A minibinder for eIF5A, one substitution at a time

Eukaryotic translation initiation factor 5A (eIF5A) is a small protein that helps ribosomes through hard-to-translate stretches such as runs of proline. The site in this study lay in its C-terminal half, on a surface of strands and loops that mixed hydrophobic, polar and acidic side chains.

Target sequence: MSDEEHHFESKADAGASKTFPQQAGTIRKNGYIVIKNRPCKVMEVSTSKTGKHGHAKCHFVGIDIFNGKKLEDIVPSSHNCDVPHVNRTDYQLIDISEDGFVSLLTETGNTKDDLRLPTDENLLSQIKDGFAEGKDLVVSVMSAMGEERICSLKDIGPKN

The starting minibinder, 70 residues long: GPTFNLFAFEQEGYPVAAAALRLAPGKYRVRVTLRDEEGEVHYLKVDVDDPNLDRVVQKAFEAMVAKVRQ

Backbone model:
């Protein structure tokens, strides 16, 4: 029978860590925090103390920056939280495919073709309408913890 | 989707990326990305009429530099 012990090897990549530690008490509204393994933007922070002998605790309300889901966590103020590295990169939009993917021009002279149009209806309409009108469109791409999405329309040039 | 002619070069100290789309014989729409001396990235879309693709890209680059120096 079996000795079915399986050694799970952590896929640690210390040189490419997706998060960094930060003390809960120093995390502010509009910062970022990992909740339930999801990168979240902090929408609310409140601090409370339970009982005479309780330590201060931070209550975080966050919004998952990719799927928009509200998540909450309560962490002792003196403890470390994981904070995601959140990056924004701007790209010139050079094409929109019929199946809803975009082509973006990179600074290295390549195309980035792996992103879909955003799901936010207002942003989606701005991008599609602007591109159809021949405008110079620059989109910002947000990335964190192995995920990416178009998060905003950064610059709109004159209509040709 | 359409086929782009892609370029990456450095000229006059500026790193440049460009995508040229042929609209018709001798007519190109060029999208240019340029990083200036301060590290700011600039974007331009310009239509260039020239049958020679190298001249097309050079003209688009010159238009971008003129924009940056305004």
């Amino acid at each position: 029978m079996s000795d079915e012990e399986h050694h799970f090897e952590s896929k640690a990549d210390a040189g490419a860590s997706k998060t960094f530690p930060q003390q809960a008490g120093t995390i502010r509204k509009n910062g970022y925090i990992v909740i339930k393994n999801r990168p979240c933007k902090v929408m609310e922070v409140s601090t409370s103390k339970t009982g005479k002998h309780g330590h201060a605790k931070c209550h975080f309300v966050g919004i998952d920056i990719f799927n928009g889901k509200k998540l909450e966590d309560i962490v002792p103020s003196s403890h470390n939280c994981d904070v995601p590295h959140v990056n924004r990169t701007d790209y010139q939009l050079i094409d929109i495919s019929e199946d809803g993917f975009v082509s973006l021009l990179t600074e290295t002279g390549n195309t980035k073709d792996d992103l879909r149009l955003p799901t936010d209806e207002n942003l989606l309409s701005q991008i599609k309408d602007g591109f159809a009108e021949g405008k110079d469109l620059v989109v910002s791409v947000m990335s964190a913890m192995g995920e990416e999405r178009i998060c905003s329309l950064k610059d709109i040039g004159p209509k040709n | 989707g359409p086929t782009f002619n892609l370029f990456a070069f450095e000229q006059e100290g500026y790193p440049v990326a460009a995508a040229a789309l042929r609209l018709a014989p001798g007519k190109y729409r060029v999208r240019v990305t340029l990083r200036d001396e301060e590290g700011e990235v600039h974007y331009l879309k310009v239509d260039v009429d020239d049958p020679n693709l190298d001249r097309v890209v050079q003209k688009a680059f010159e238009a971008m530099v003129a924009k940056v120096r305004q």

At the outset, binder Pro2 and Phe4 lay against target Asp95, with Phe4 also reaching Ile94, while residues from four binder strands made the remaining contacts. All structures here were predicted, and every effect on binding came from a calculation on the interface rather than from a measurement.

1. With p.Lys45Met, computed binding went down sharply. Lys45, on the binder's fourth strand, had formed a salt bridge with target Asp136, hydrogen-bonded to the backbone of Gly134 and rested against Asn160. Methionine has a similar shape but lacks the charged tip, which probably explained why the variant could not be placed reliably on the target.

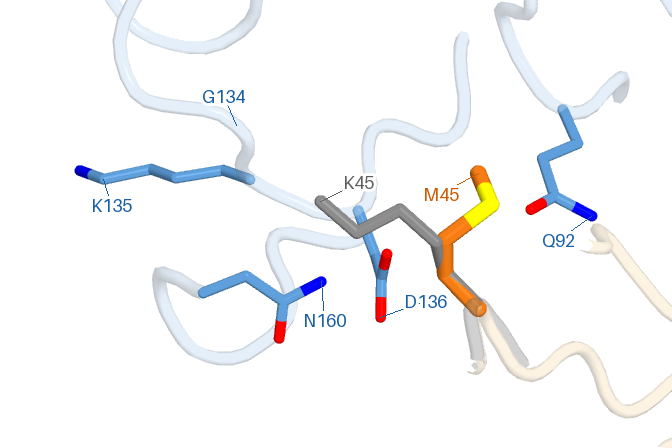
Close-up of p.Lys45Met, with the old side chain gray, the new one orange and target residues, including Gly134, Asp136 and Asn160, blue. Dashes in these pictures mark polar contacts in a single prediction; only those that persist from model to model count as bonds in the text.

2. The p.Tyr43Leu variant scored far below the starting design. Tyr43, also on the fourth strand, had lain against target Gln92 and Val138. No trustworthy complex emerged with leucine, which may have been too short to cover the same surface.

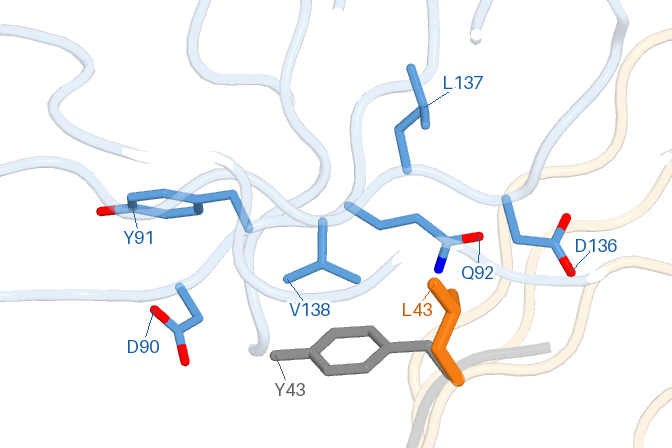
The p.Tyr43Leu substitution beside target Asp90, Gln92 and Val138.

3. A larger ring, p.Tyr43Trp, sent computed binding steeply down. Tryptophan preserved aromatic character at the position facing target Gln92 and Val138, yet the binding mode became uncertain. Its bulk or its lack of a hydroxyl may have been the obstacle.

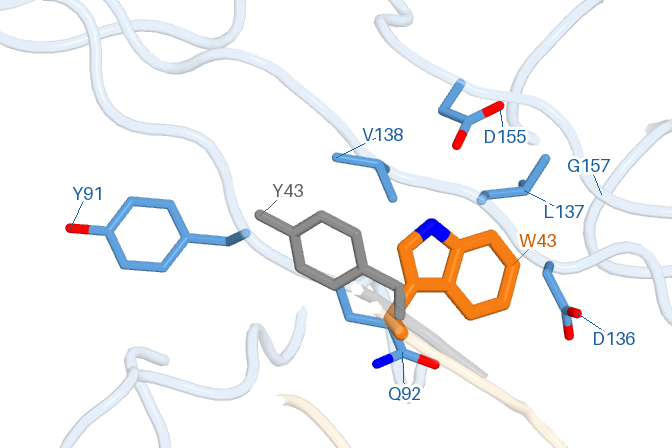
Target Tyr91, Gln92 and Val138 around p.Tyr43Trp.

4. Reversing a charge with p.Arg31Glu left the design scoring well below the start. Arg31, on the binder's third strand, had leaned on target Gln92 and Ile94, and the variant had no dependable placement. Glutamate offers less hydrocarbon for packing, and its charge plausibly suited this acidic site poorly.

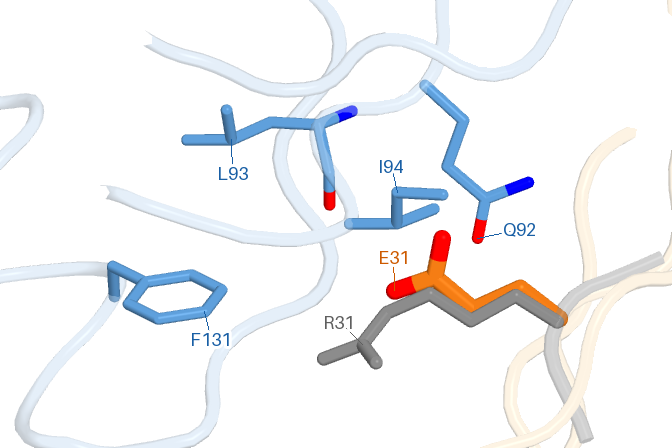
The p.Arg31Glu substitution with target Gln92, Leu93, Ile94 and Phe131.

5. Computed binding went far down with p.Ala18Asp. Ala18, on the binder's second strand, had only grazed target Leu105. With no convincing complex to inspect, one possible cause was the cost of putting a charge beside a hydrophobic residue, and another was aspartate's poor fit in strands.

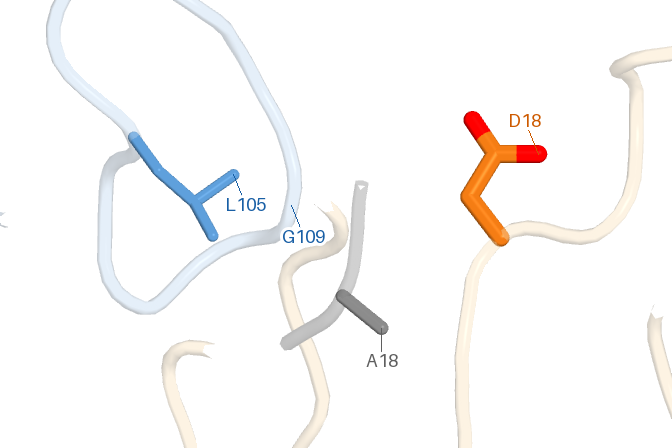
Target Leu105 and Gly109 near p.Ala18Asp.

6. The next variant, p.Arg35Gln, scored far below the starting design. Binder Arg35 had reached from the third strand to form a salt bridge with Glu107, in a target loop. Neutral glutamine cannot supply that charge pairing, a likely reason the prediction became unreliable.

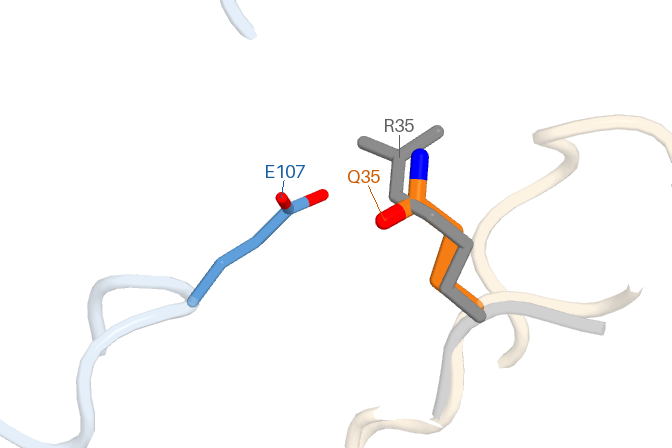
The p.Arg35Gln substitution and target Glu107.

7. With p.Tyr43Met, computed binding went down heavily, and the binder's position was left in doubt. A flexible hydrophobic chain apparently could not replace tyrosine's flat ring against target Gln92 and Val138.

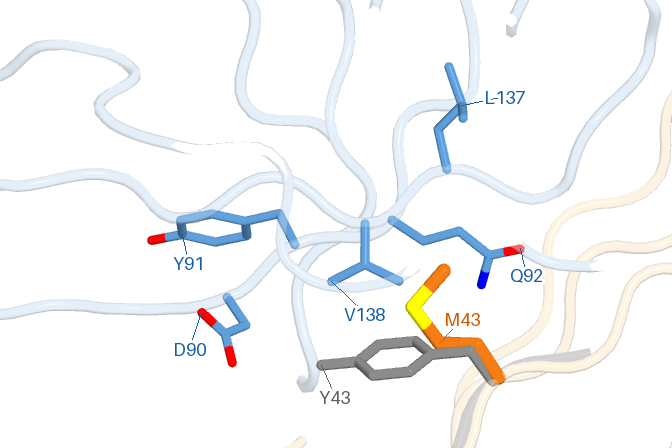
A view of p.Tyr43Met with target Asp90, Gln92 and Val138.

8. The p.Leu44Asn variant scored far below the start, which remained the running best. Leu44, on the binder's fourth strand, had scarcely met target Gln92, so its contacts did not explain the loss of a credible complex. Asparagine may have unsettled the strand itself.

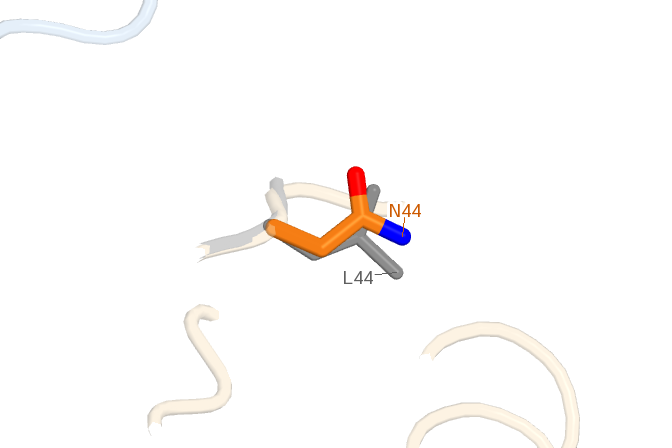
The p.Leu44Asn substitution, with no target residue close enough to draw.

9. Computed binding went up with p.Ala18Met, and this variant became the running best. Like the alanine before it, Met18 only brushed target Leu105, so direct contact did not account for the gain. Methionine is uncharged and more at home in strands than alanine or aspartate, so it may have supported the binder's fold.

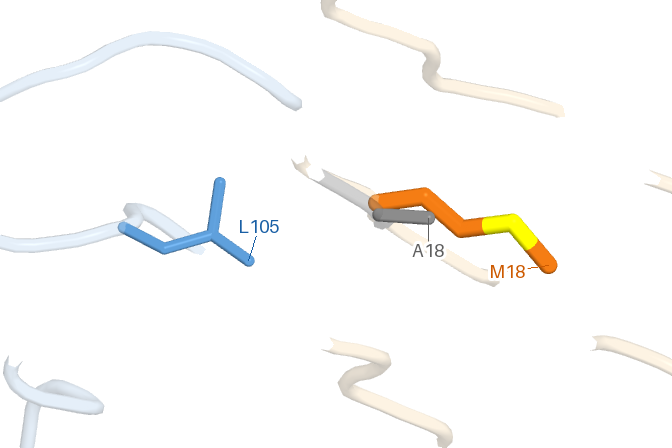
The p.Ala18Met substitution next to target Leu105.

10. Adding p.Tyr43Arg gave a variant that scored far below the new running best. Binder Tyr43 by then touched target Ile156 as well as Gln92 and Val138. Arginine yielded no reliable arrangement, perhaps because a flexible, charged chain could not pack on that largely hydrophobic patch as the ring had.

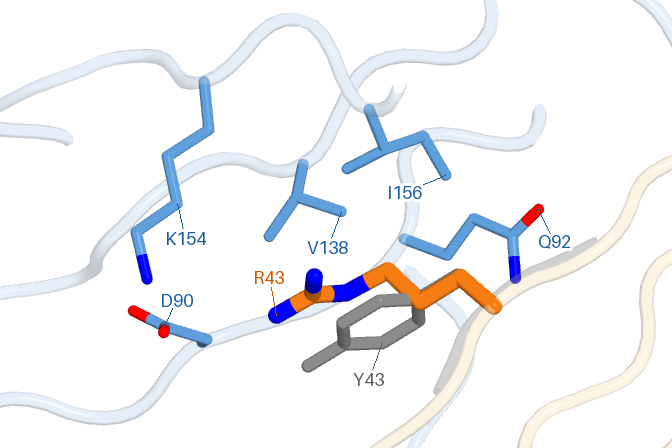
Target Gln92, Val138, Lys154 and Ile156 around p.Tyr43Arg.

11. With p.Thr33Ile, computed binding went up substantially. Thr33, on the binder's third strand, had only skimmed target Gln92, Leu105 and Glu107, whereas isoleucine packed against all three and Thr106. It kept the branched shape that suits a strand while replacing the hydroxyl with a larger nonpolar group, which probably filled a gap. Elsewhere, binder Val41 met target Glu107, binder Arg31 gained a hydrogen bond to the backbone of target Leu93, and binder Leu44 replaced Val32 in making a backbone hydrogen bond to target Gln92. Ile33 was carried forward with Met18.

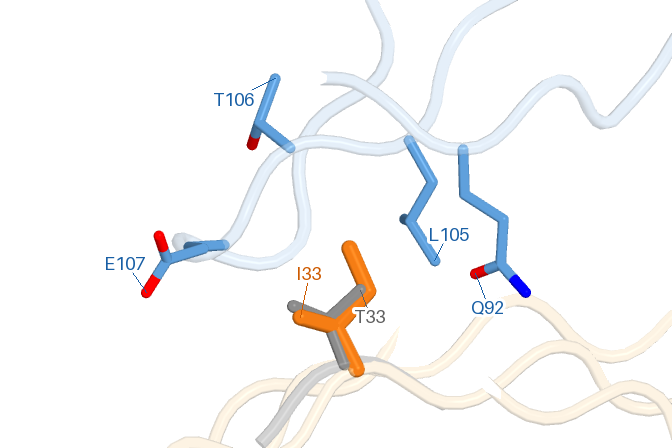
The p.Thr33Ile substitution with target Gln92, Leu105, Thr106 and Glu107.

12. The p.Ala19Leu variant scored far below the running best. Ala19, on the binder's second strand, had nestled against target Ile94 and Leu105. Leucine matched their chemistry but gave no well-defined complex, suggesting there was room for little more than a methyl group.

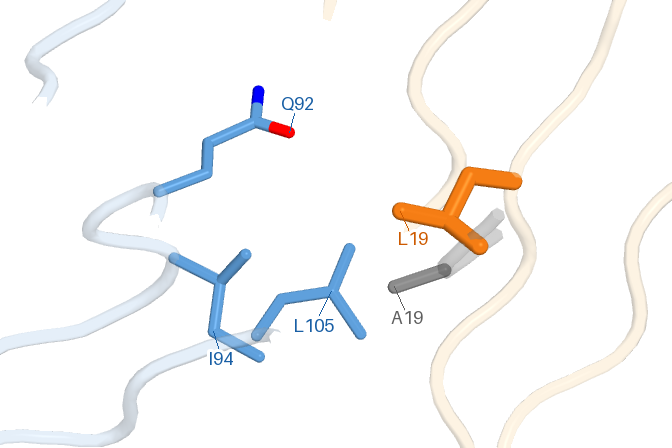
Target Gln92, Ile94 and Leu105 beside p.Ala19Leu.

13. Removing a side chain with p.Phe7Gly drove computed binding far down. Phe7, on the binder's first strand, had made only glancing contact with target Gly109, too little to explain why the placement became uncertain. Exchanging a large ring for flexible glycine may have loosened the fold.

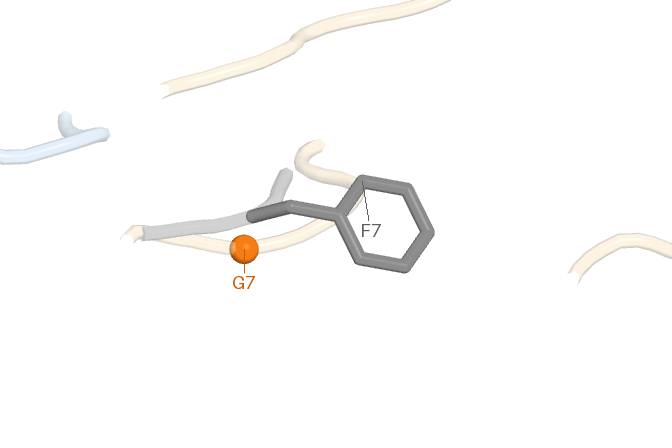
The p.Phe7Gly substitution, with no target residue within drawing range.

14. The variant carrying p.Leu6Phe scored far below the running best. Leu6, on the binder's first strand, had touched target Thr111. Phenylalanine kept that contact and added Ile94 and Leu105, while binder Val41 lost touch with target Glu107. The contacts alone did not explain so large a drop, though the ring may have nudged the binder out of its fit.

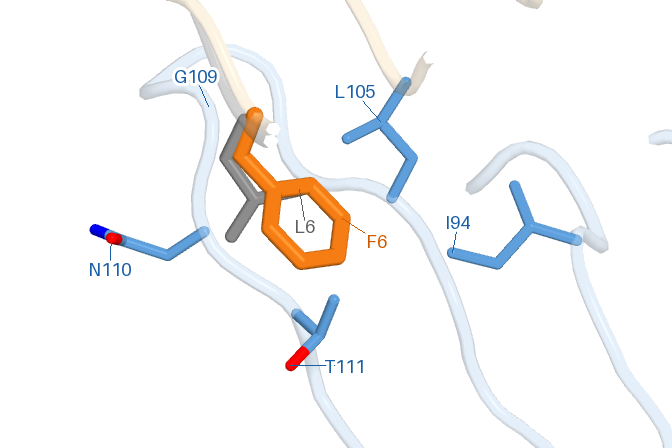
A view of p.Leu6Phe with target Ile94, Leu105 and Thr111.

15. With p.Arg31Tyr, the design scored above the running best and replaced it. Tyrosine kept the packing against target Gln92 and Ile94 but gave up the hydrogen bond to the Leu93 backbone. Neither that bond nor the positive charge seemed essential. Together with the glutamate result, this suggested that the position favored a broad packing surface without negative charge.

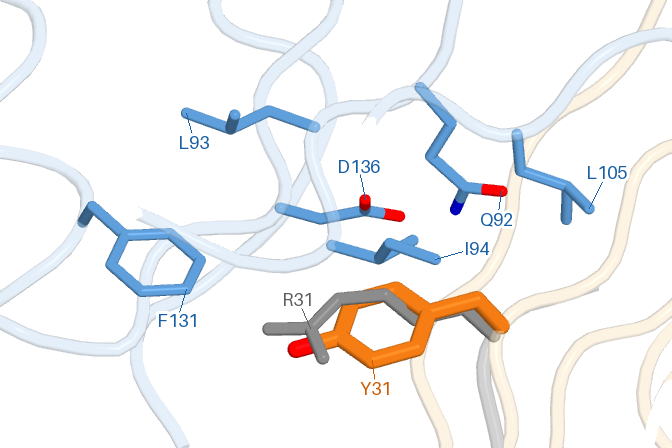
The p.Arg31Tyr substitution among target Gln92, Leu93, Ile94 and Phe131.

16. Computed binding went down with p.Leu44Tyr, so leucine stayed. In the running best, binder Leu44 made backbone hydrogen bonds to target Gln92 and Asp136, and tyrosine retained only the first. As with asparagine, the side chain may have acted indirectly, by altering how the strand lay.

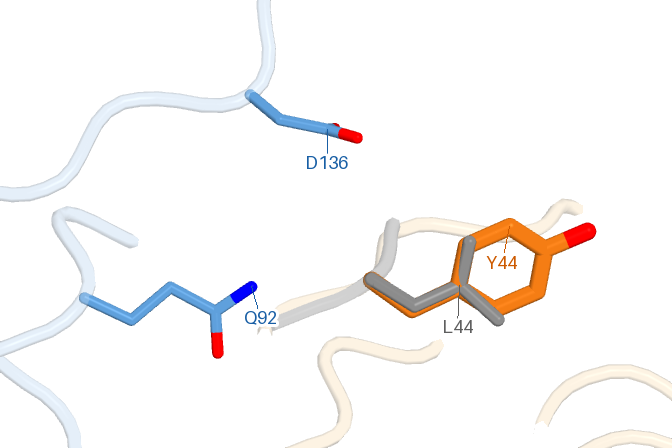
Target Gln92 and Asp136 beside p.Leu44Tyr.

The best design overall was variant 15, combining p.Ala18Met + p.Arg31Tyr + p.Thr33Ile. It scored far above the start, and its interface was predicted with confidence.

Final sequence: GPTFNLFAFEQEGYPVAMAALRLAPGKYRVYVILRDEEGEVHYLKVDVDDPNLDRVVQKAFEAMVAKVRQ

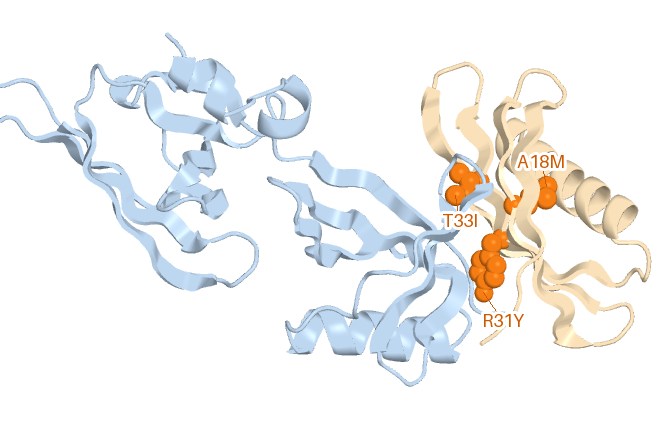
The whole final complex, with the target pale blue, the binder pale orange and the substituted Met18, Tyr31 and Ile33 side chains as orange spheres.

The predictions favored a binder that covered target Gln92, Ile94 and Leu105 with closely fitted, largely nonpolar side chains: isoleucine at binder position 33, tyrosine at 31 and a small alanine at 19. Binder Tyr43 extended this packing to target Val138 and Ile156, and none of its four replacements came close. Around that center, computed binding favored positive charges facing the target's acidic loop residues, with Arg35 at Glu107 and Lys45 near Asp136 and the Gly134 backbone. Binder Leu44 contributed through its backbone, while Met18 and Phe7 were preferred despite little direct contact.

The predictions disfavored acidic residues at binder positions 18 and 31, neutral replacements at 35 and 45, glycine at 7, and asparagine or tyrosine at 44. They also went against extra bulk at 6 and 19, even where a larger side chain touched more of the target.